Side-chain substitutions in a minibinder against TusB

The binder covered a surface of the bacterial sulfurtransferase complex subunit TusB where nonpolar side chains from a helix and a neighboring strand lay beside polar loops and charged helical residues. The binder, an 88-residue miniprotein, met this surface with its second and third helices and the loop between them. All structures were modeled, and the effects on binding are estimates drawn from them that have not been tested by experiment.

Target sequence: MEKKMFIMLTKSPYGCEEGKIRISNALAGDVVVFAQDSVYAATNPPGELAELVKSKMSEGIKFYASGPDCMARGVEPKFGIKQIDYPEMVDLIMECQLSY

Starting binder sequence: SWSSSFQIILKEIERKVKKYKKLKAEGGDPDEIEEEKKEIKKDIRVALMWLLVIYDRSDFLDEETRAVLDKFLRENFDRIFRLLQQLN

The two are predicted to dock like this:
Amino acid sequence: MEKKMFIMLTKSPYGCEEGKIRISNALAGDVVVFAQDSVYAATNPPGELAELVKSKMSEGIKFYASGPDCMARGVEPKFGIKQIDYPEMVDLIMECQLSY
Amino acid sequence: SWSSSFQIILKEIERKVKKYKKLKAEGGDPDEIEEEKKEIKKDIRVALMWLLVIYDRSDFLDEETRAVLDKFLRENFDRIFRLLQQLN
Repeated sequence: MEKKMFIMLTKSPYGCEEGKIRISNALAGDVVVFAQDSVYAATNPPGELAELVKSKMSEGIKFYASGPDCMARGVEPKFGIKQIDYPEMVDLIMECQLSY
Repeated sequence: SWSSSFQIILKEIERKVKKYKKLKAEGGDPDEIEEEKKEIKKDIRVALMWLLVIYDRSDFLDEETRAVLDKFLRENFDRIFRLLQQLN
């Protein structure tokens, strides 16, 4: 049975490759949440990252953005990425741990 | 402090996980085992809410303090993930 990973990114996509590396290692059913400065990747990612995110979405990786962090920064996610609140993030974390 | 309160919650979760594992290993009452599992999950949800609130507050701290807090948050998210795995 496959474990689902919860991946929360917090760093800007413009000065750090950590987010790209972590997304590239994600597998189908994994959850990626853009939080803090990483929400800029949900609306205006660098081109290489944009293609990676689209590819991973088609593979079944699920992408979300922190609603509070988007609001604070004036960011509107693109690519169909849904904004979520903290209780929803907790549900996602618990769901990933409950995957067999 | 926030850190102290969180550590108390985490220690209580760890204690309950040990009790849960002992009940399962000894072939305890299935209803008691399931109730303990539900209580642990409830506590974990509270702990996760605390971590997310702390995460939100870190956005406005100086870089040095934020780096220390980021390490604390990463370590405790990892800890909670490992505790959740023990509830299978």

Each mutant was made from the best design so far and compared with it. In the first, Ile44Leu in the binder's second helix left predicted binding unchanged. Both isomers packed against target Met94, and binder Phe81 picked up a contact with target Phe6. The position appeared to accept either branching pattern, and Ile44 was kept.

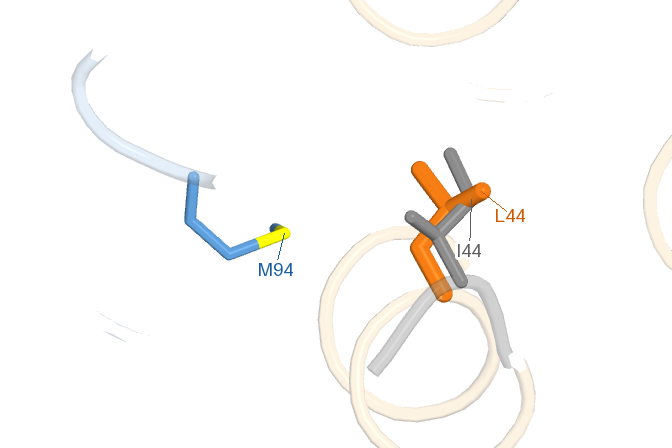
Ile44Leu beside target Met94, with the old side chain in gray, the new one in orange and target residues in blue. Throughout, dashed lines are the polar contacts of just the one model drawn; the text counts only contacts that most of the models share.

With Asp59Glu, in the binder's connecting loop, predicted binding was also about the same. Aspartate formed a salt bridge with target Arg73 while lying near the like charge of target Asp69. The longer glutamate kept both relationships and packed on target Gln36, but it also approached target Asp37. Added packing and added repulsion may have canceled, and Asp59 stayed.

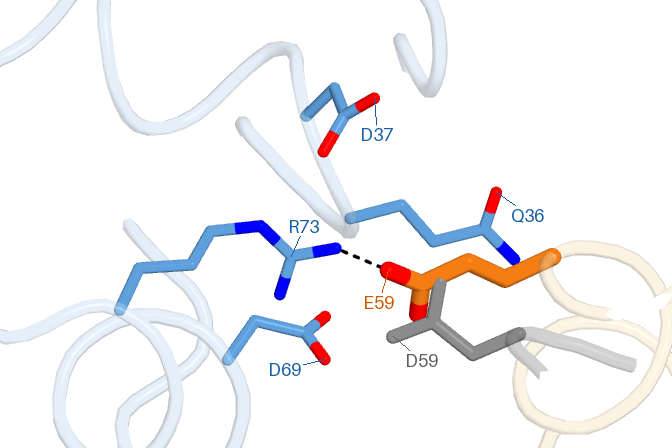
Asp59Glu with target Gln36, Asp37, Asp69 and Arg73.

Phe81Met and Gln85Ser, made together in the third helix, had no appreciable effect on predicted binding. Methionine preserved the phenylalanine's packing on target Gln97 and also reached target Ile93. Serine made no lasting contact, whereas the glutamine had grazed target Gln97. Their separate effects could not be resolved, and neither was retained.

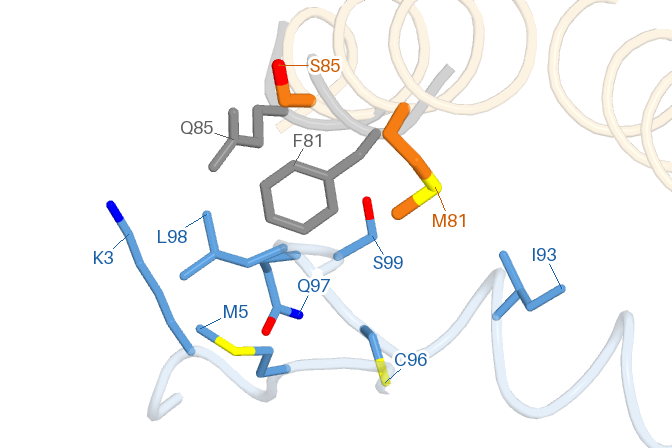
Phe81Met and Gln85Ser with nearby target residues, including Ile93, Cys96, Gln97, Leu98 and Ser99.

Phe77Leu, also in the third helix, was predicted to improve binding. The phenylalanine had only brushed target Ile93, while leucine packed against both Ile93 and the target's strand residue Phe6. A branched aliphatic side chain probably fitted this nonpolar site better than a rigid, flat ring. This mutant became the best design so far.

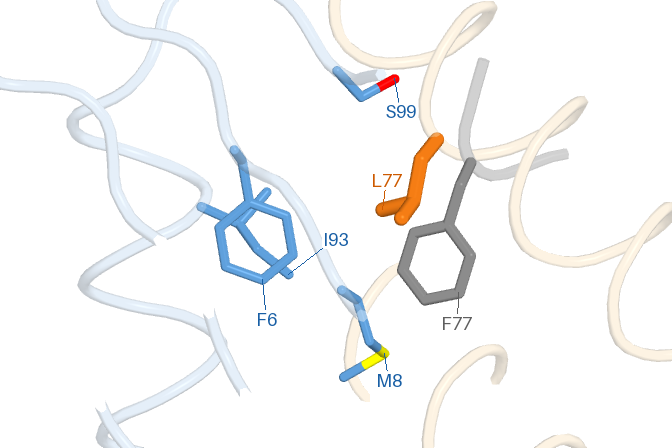
Phe77Leu with target Phe6, Met8, Ile93 and Ser99.

Leu77Ser reduced predicted binding sharply. The mutant could not be placed on the target with confidence, so its contacts were unknown. A small, polar serine would be a poor substitute for the leucine's packing on target Phe6 and Ile93, and the substitution was discarded.

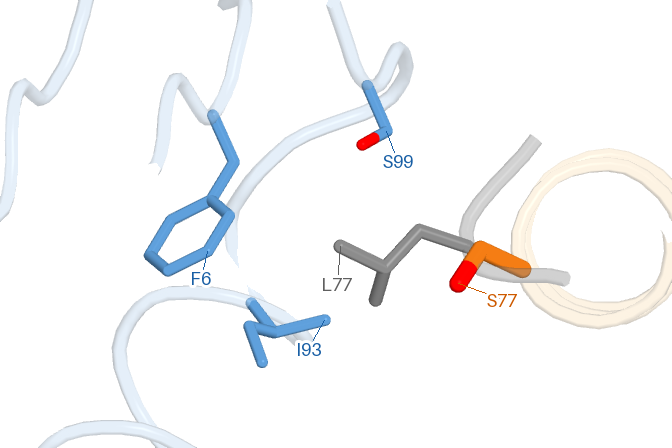
Leu77Ser with target Phe6, Ile93 and Ser99.

Leu77Thr was predicted to impair binding as well, though less severely. Threonine lost the packing on target Phe6 and Ile93 and made only glancing contact with target Ser99. It carries a methyl group that serine lacks, but was apparently still too short or too polar. Leu77 remained.

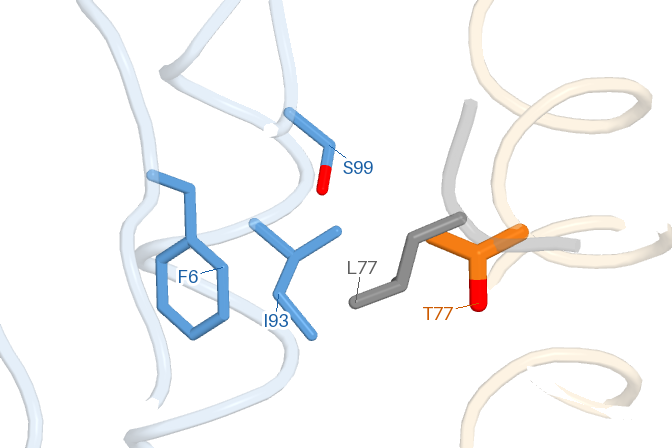
Leu77Thr with target Phe6, Ile93 and Ser99.

For Asp70Val, earlier in the third helix, predicted binding was greatly reduced. The aspartate had formed a hydrogen bond with target Thr10, despite the nearby negative charge of target Glu18. Valine cannot make that bond and is less suited to a helix. Either factor could have mattered, but no reliable arrangement of the complex emerged, and Asp70 was kept.

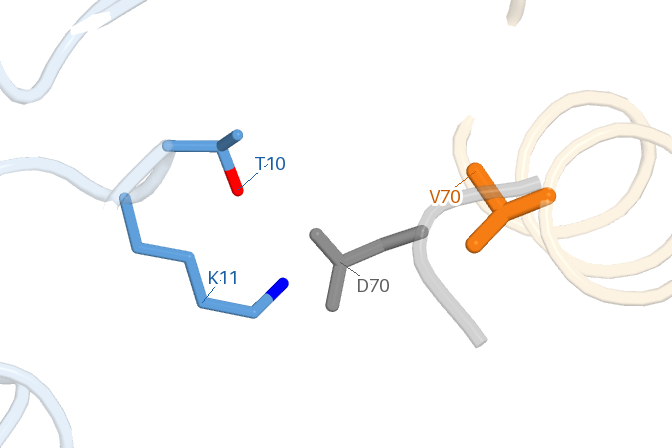
Asp70Val with target Thr10 and Lys11.

The combination of Tyr55Phe, in the second helix, and Leu77Ser was predicted to impair binding severely. Phenylalanine retained the tyrosine's packing on target Met8, Thr10 and Gln36 and its backbone hydrogen bond to Gln36, and added contact with target Ala35. Ser77 had no persistent target partner, and binder Arg74 lost its salt bridge with target Glu18 while moving away from target Arg22. Because Leu77Ser alone had caused a large loss, it could account for this result, leaving the effect of Tyr55Phe uncertain. Both were dropped.

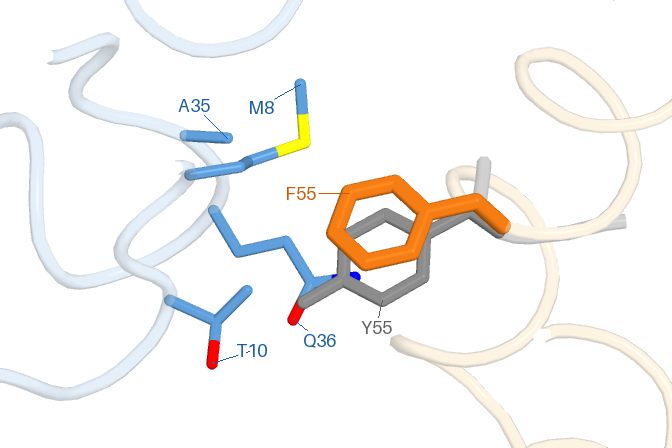
Tyr55Phe with target Met8, Thr10, Ala35 and Gln36.

Leu52Val, in the second helix, left predicted binding essentially unchanged. The shorter valine still packed on target Tyr86 and Met89, while binder Met49 traded contact with target Val90 for target Pro87. The interface seemed to accommodate a smaller aliphatic residue, but with no clear gain, Leu52 stayed.

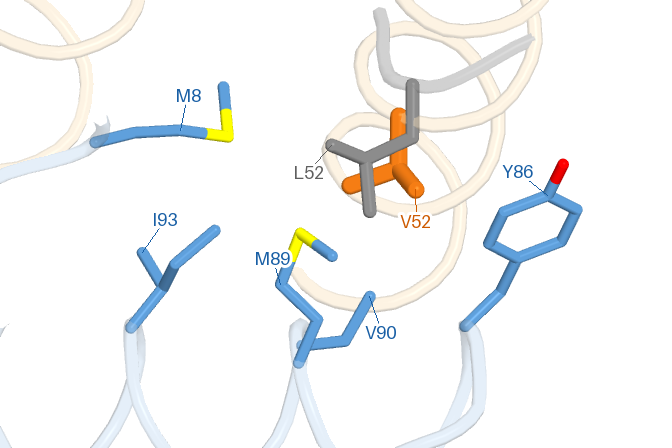
Leu52Val with target Met8, Tyr86, Met89, Val90 and Ile93.

Leu52Tyr greatly reduced predicted binding and yielded no dependable model of the complex. Since leucine and valine both fitted against target Tyr86 and Met89, the larger ring and its hydroxyl may have exceeded the nonpolar space available. The substitution was set aside.

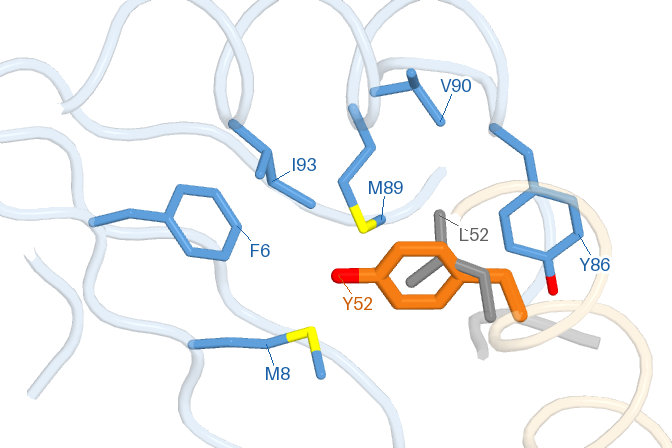
Leu52Tyr with target Phe6, Met8, Tyr86, Met89, Val90 and Ile93.

With Leu77Gln, predicted binding again fell steeply, and the binder's placement was uncertain. Glutamine is near leucine in size, but would bring a polar amide toward target Phe6 and Ile93. Together with the serine and threonine mutants, this suggested that the site needed nonpolar character as well as reach. Leucine was retained.

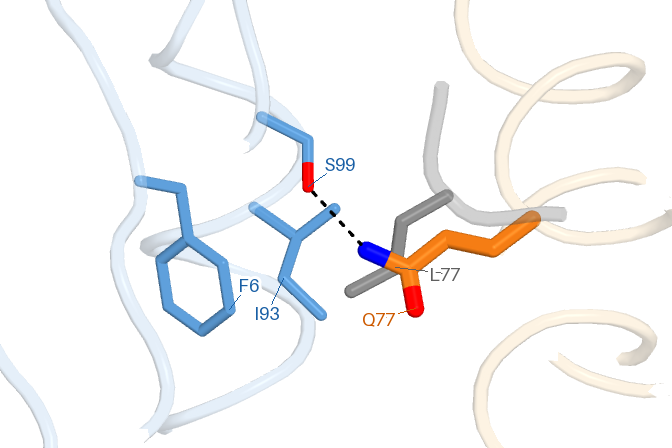
Leu77Gln with target Phe6, Ile93 and Ser99.

Arg45Tyr in the second helix, paired with Asp78His in the third, was predicted to impair binding strongly. Arg45 had packed on target Val90 and Met94 and formed a salt bridge with target Asp91, whereas Asp78 had scarcely reached target Ser99. Loss of the arginine's contacts was a plausible cause, but the mutant had no trustworthy bound structure and neither substitution was tested alone. Neither was carried forward.

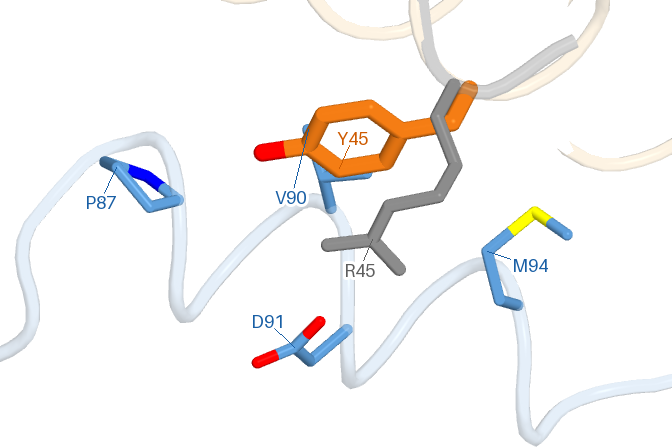
Arg45Tyr, overlaid on the earlier design's pose, with target Pro87, Val90, Asp91 and Met94.

Leu48Arg, in the second helix, produced a large reduction in predicted binding. Leucine had nestled against target Val90, Ile93 and Met94. Arginine would put a long, charged side chain into this hydrophobic patch, probably at a high cost in lost hydration, although the complex could not be modeled reliably. Leu48 was kept.

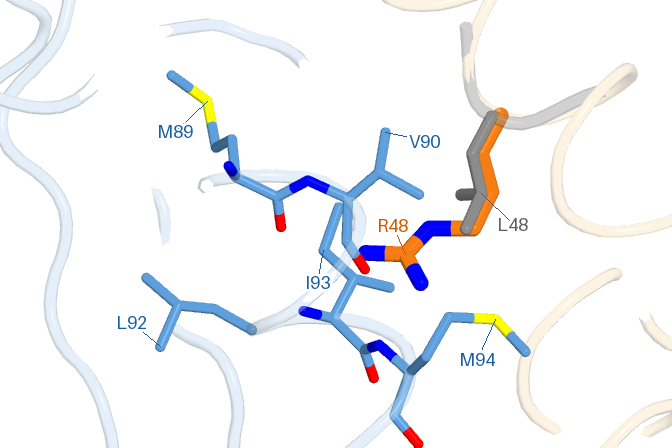
Leu48Arg, overlaid on the earlier design's pose, with target Met89, Val90, Leu92, Ile93 and Met94.

Tyr55Leu improved predicted binding. Leucine kept the backbone hydrogen bond to target Gln36 but gave up the ring's packing on target Met8, Thr10 and Gln36. Binder Leu52 and Leu73 now packed on target Met8, while binder Ser58 lost its hydrogen bond to target Gln36 and binder Asp59 its packing on that residue. Removing the bulky ring may have let the helices settle closer to the target's strand, though the contacts alone did not explain the net gain. This mutant became the best design so far.

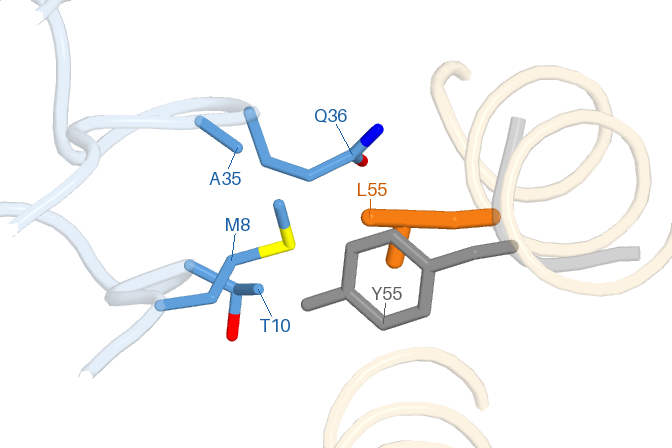
Tyr55Leu with target Met8, Thr10, Ala35 and Gln36.

When Arg45Val and Asp70Lys were combined, predicted binding was much reduced, and no credible bound arrangement was found. Valine could not reproduce the salt bridge from binder Arg45 to target Asp91. Lysine might have complemented target Glu18, but it replaced the aspartate that hydrogen-bonded to target Thr10 and introduced positive charge near target Lys11. The loss could not be assigned to either substitution, and both were discarded.

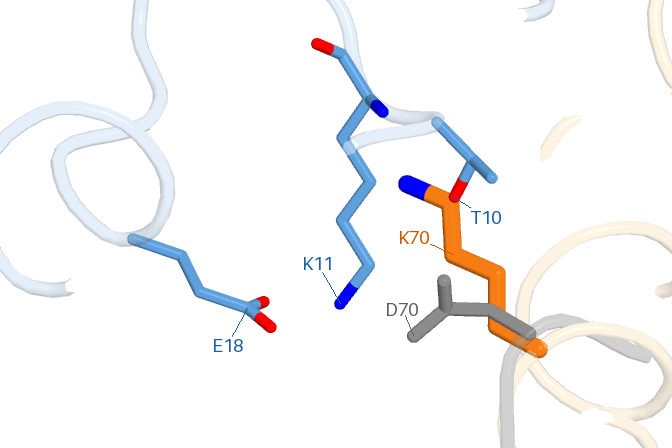
Asp70Lys, overlaid on the earlier design's pose, with target Thr10, Lys11 and Glu18.

Asp56Lys in the second helix and Gln85Asn in the third were together predicted to improve binding. Asp56 had faced the like charge of target Asp69. Lysine turned this into a salt bridge and still packed on target Tyr86, though the hydrogen bond to that tyrosine was lost. Asn85 formed a hydrogen bond with the backbone of target Gln97, where glutamine had only skimmed target Gln97 and Leu98. Binder Ser58 also regained its hydrogen bond to target Gln36, and binder Phe60 packed on target Ala72 and Arg73. Either substitution could have contributed, and both entered the best design so far.

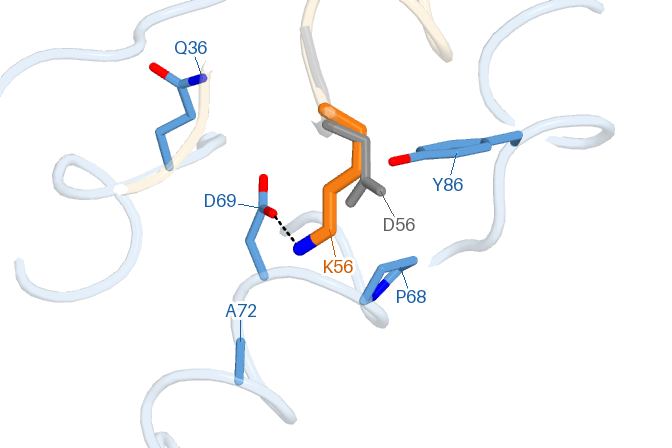
Asp56Lys with target Gln36, Pro68, Asp69, Ala72 and Tyr86.

Asp59Gln reduced predicted binding. The neutral amide removed the repulsion from target Asp37 and Asp69, but also the salt bridge with target Arg73, and made only slight contact with the target. The contacts just gained by binder Ser58 and Phe60 disappeared too. Since glutamate had been tolerated earlier, negative charge at this position probably helped anchor the loop. Asp59 was retained.

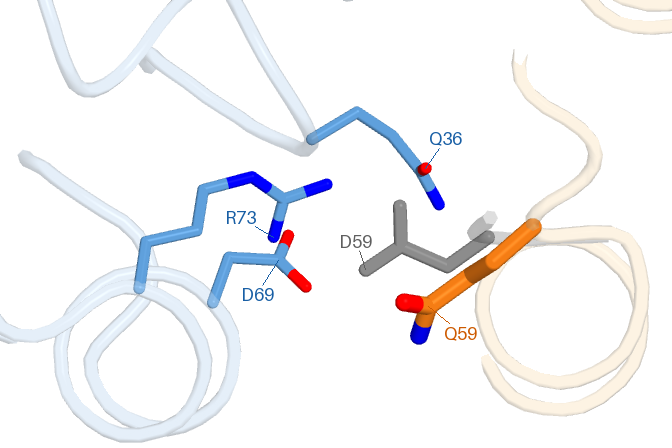
Asp59Gln with target Gln36, Asp69 and Arg73.

The best design overall carried Tyr55Leu, Asp56Lys, Phe77Leu and Gln85Asn. Its predicted binding was greatly improved over the starting design, and its interface was modeled with confidence.

Final binder sequence: SWSSSFQIILKEIERKVKKYKKLKAEGGDPDEIEEEKKEIKKDIRVALMWLLVILKRSDFLDEETRAVLDKFLRENLDRIFRLLNQLN

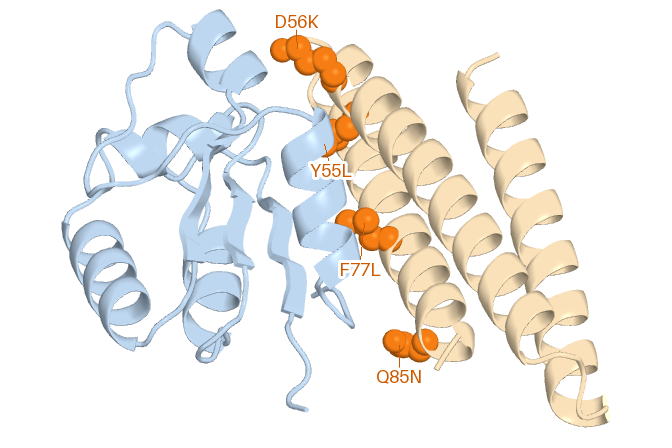
The final complex, with the target in pale blue, the binder in pale orange and side chains that differ from the start as orange spheres.

The predictions favored aliphatic side chains against the target's hydrophobic patch of Phe6, Met8, Tyr86, Met89, Val90, Ile93 and Met94. On the binder, this meant leucine at 48 and 77, leucine or valine at 52, and isoleucine or leucine at 44, with Met49, Leu73, Phe81 and Leu84 completing the packing. Leucine was preferred to tyrosine at 55. Around the patch, the predictions favored an acidic residue at binder position 59 for target Arg73, and binder Asp70 for target Thr10. With less certainty, because they were changed only in pairs, they supported binder Arg45 for target Asp91, Lys56 for target Asp69 and Asn85 for the backbone of target Gln97. They disfavored polar residues at binder position 77, arginine at 48, tyrosine at 52, valine at 70 and loss of the negative charge at 59.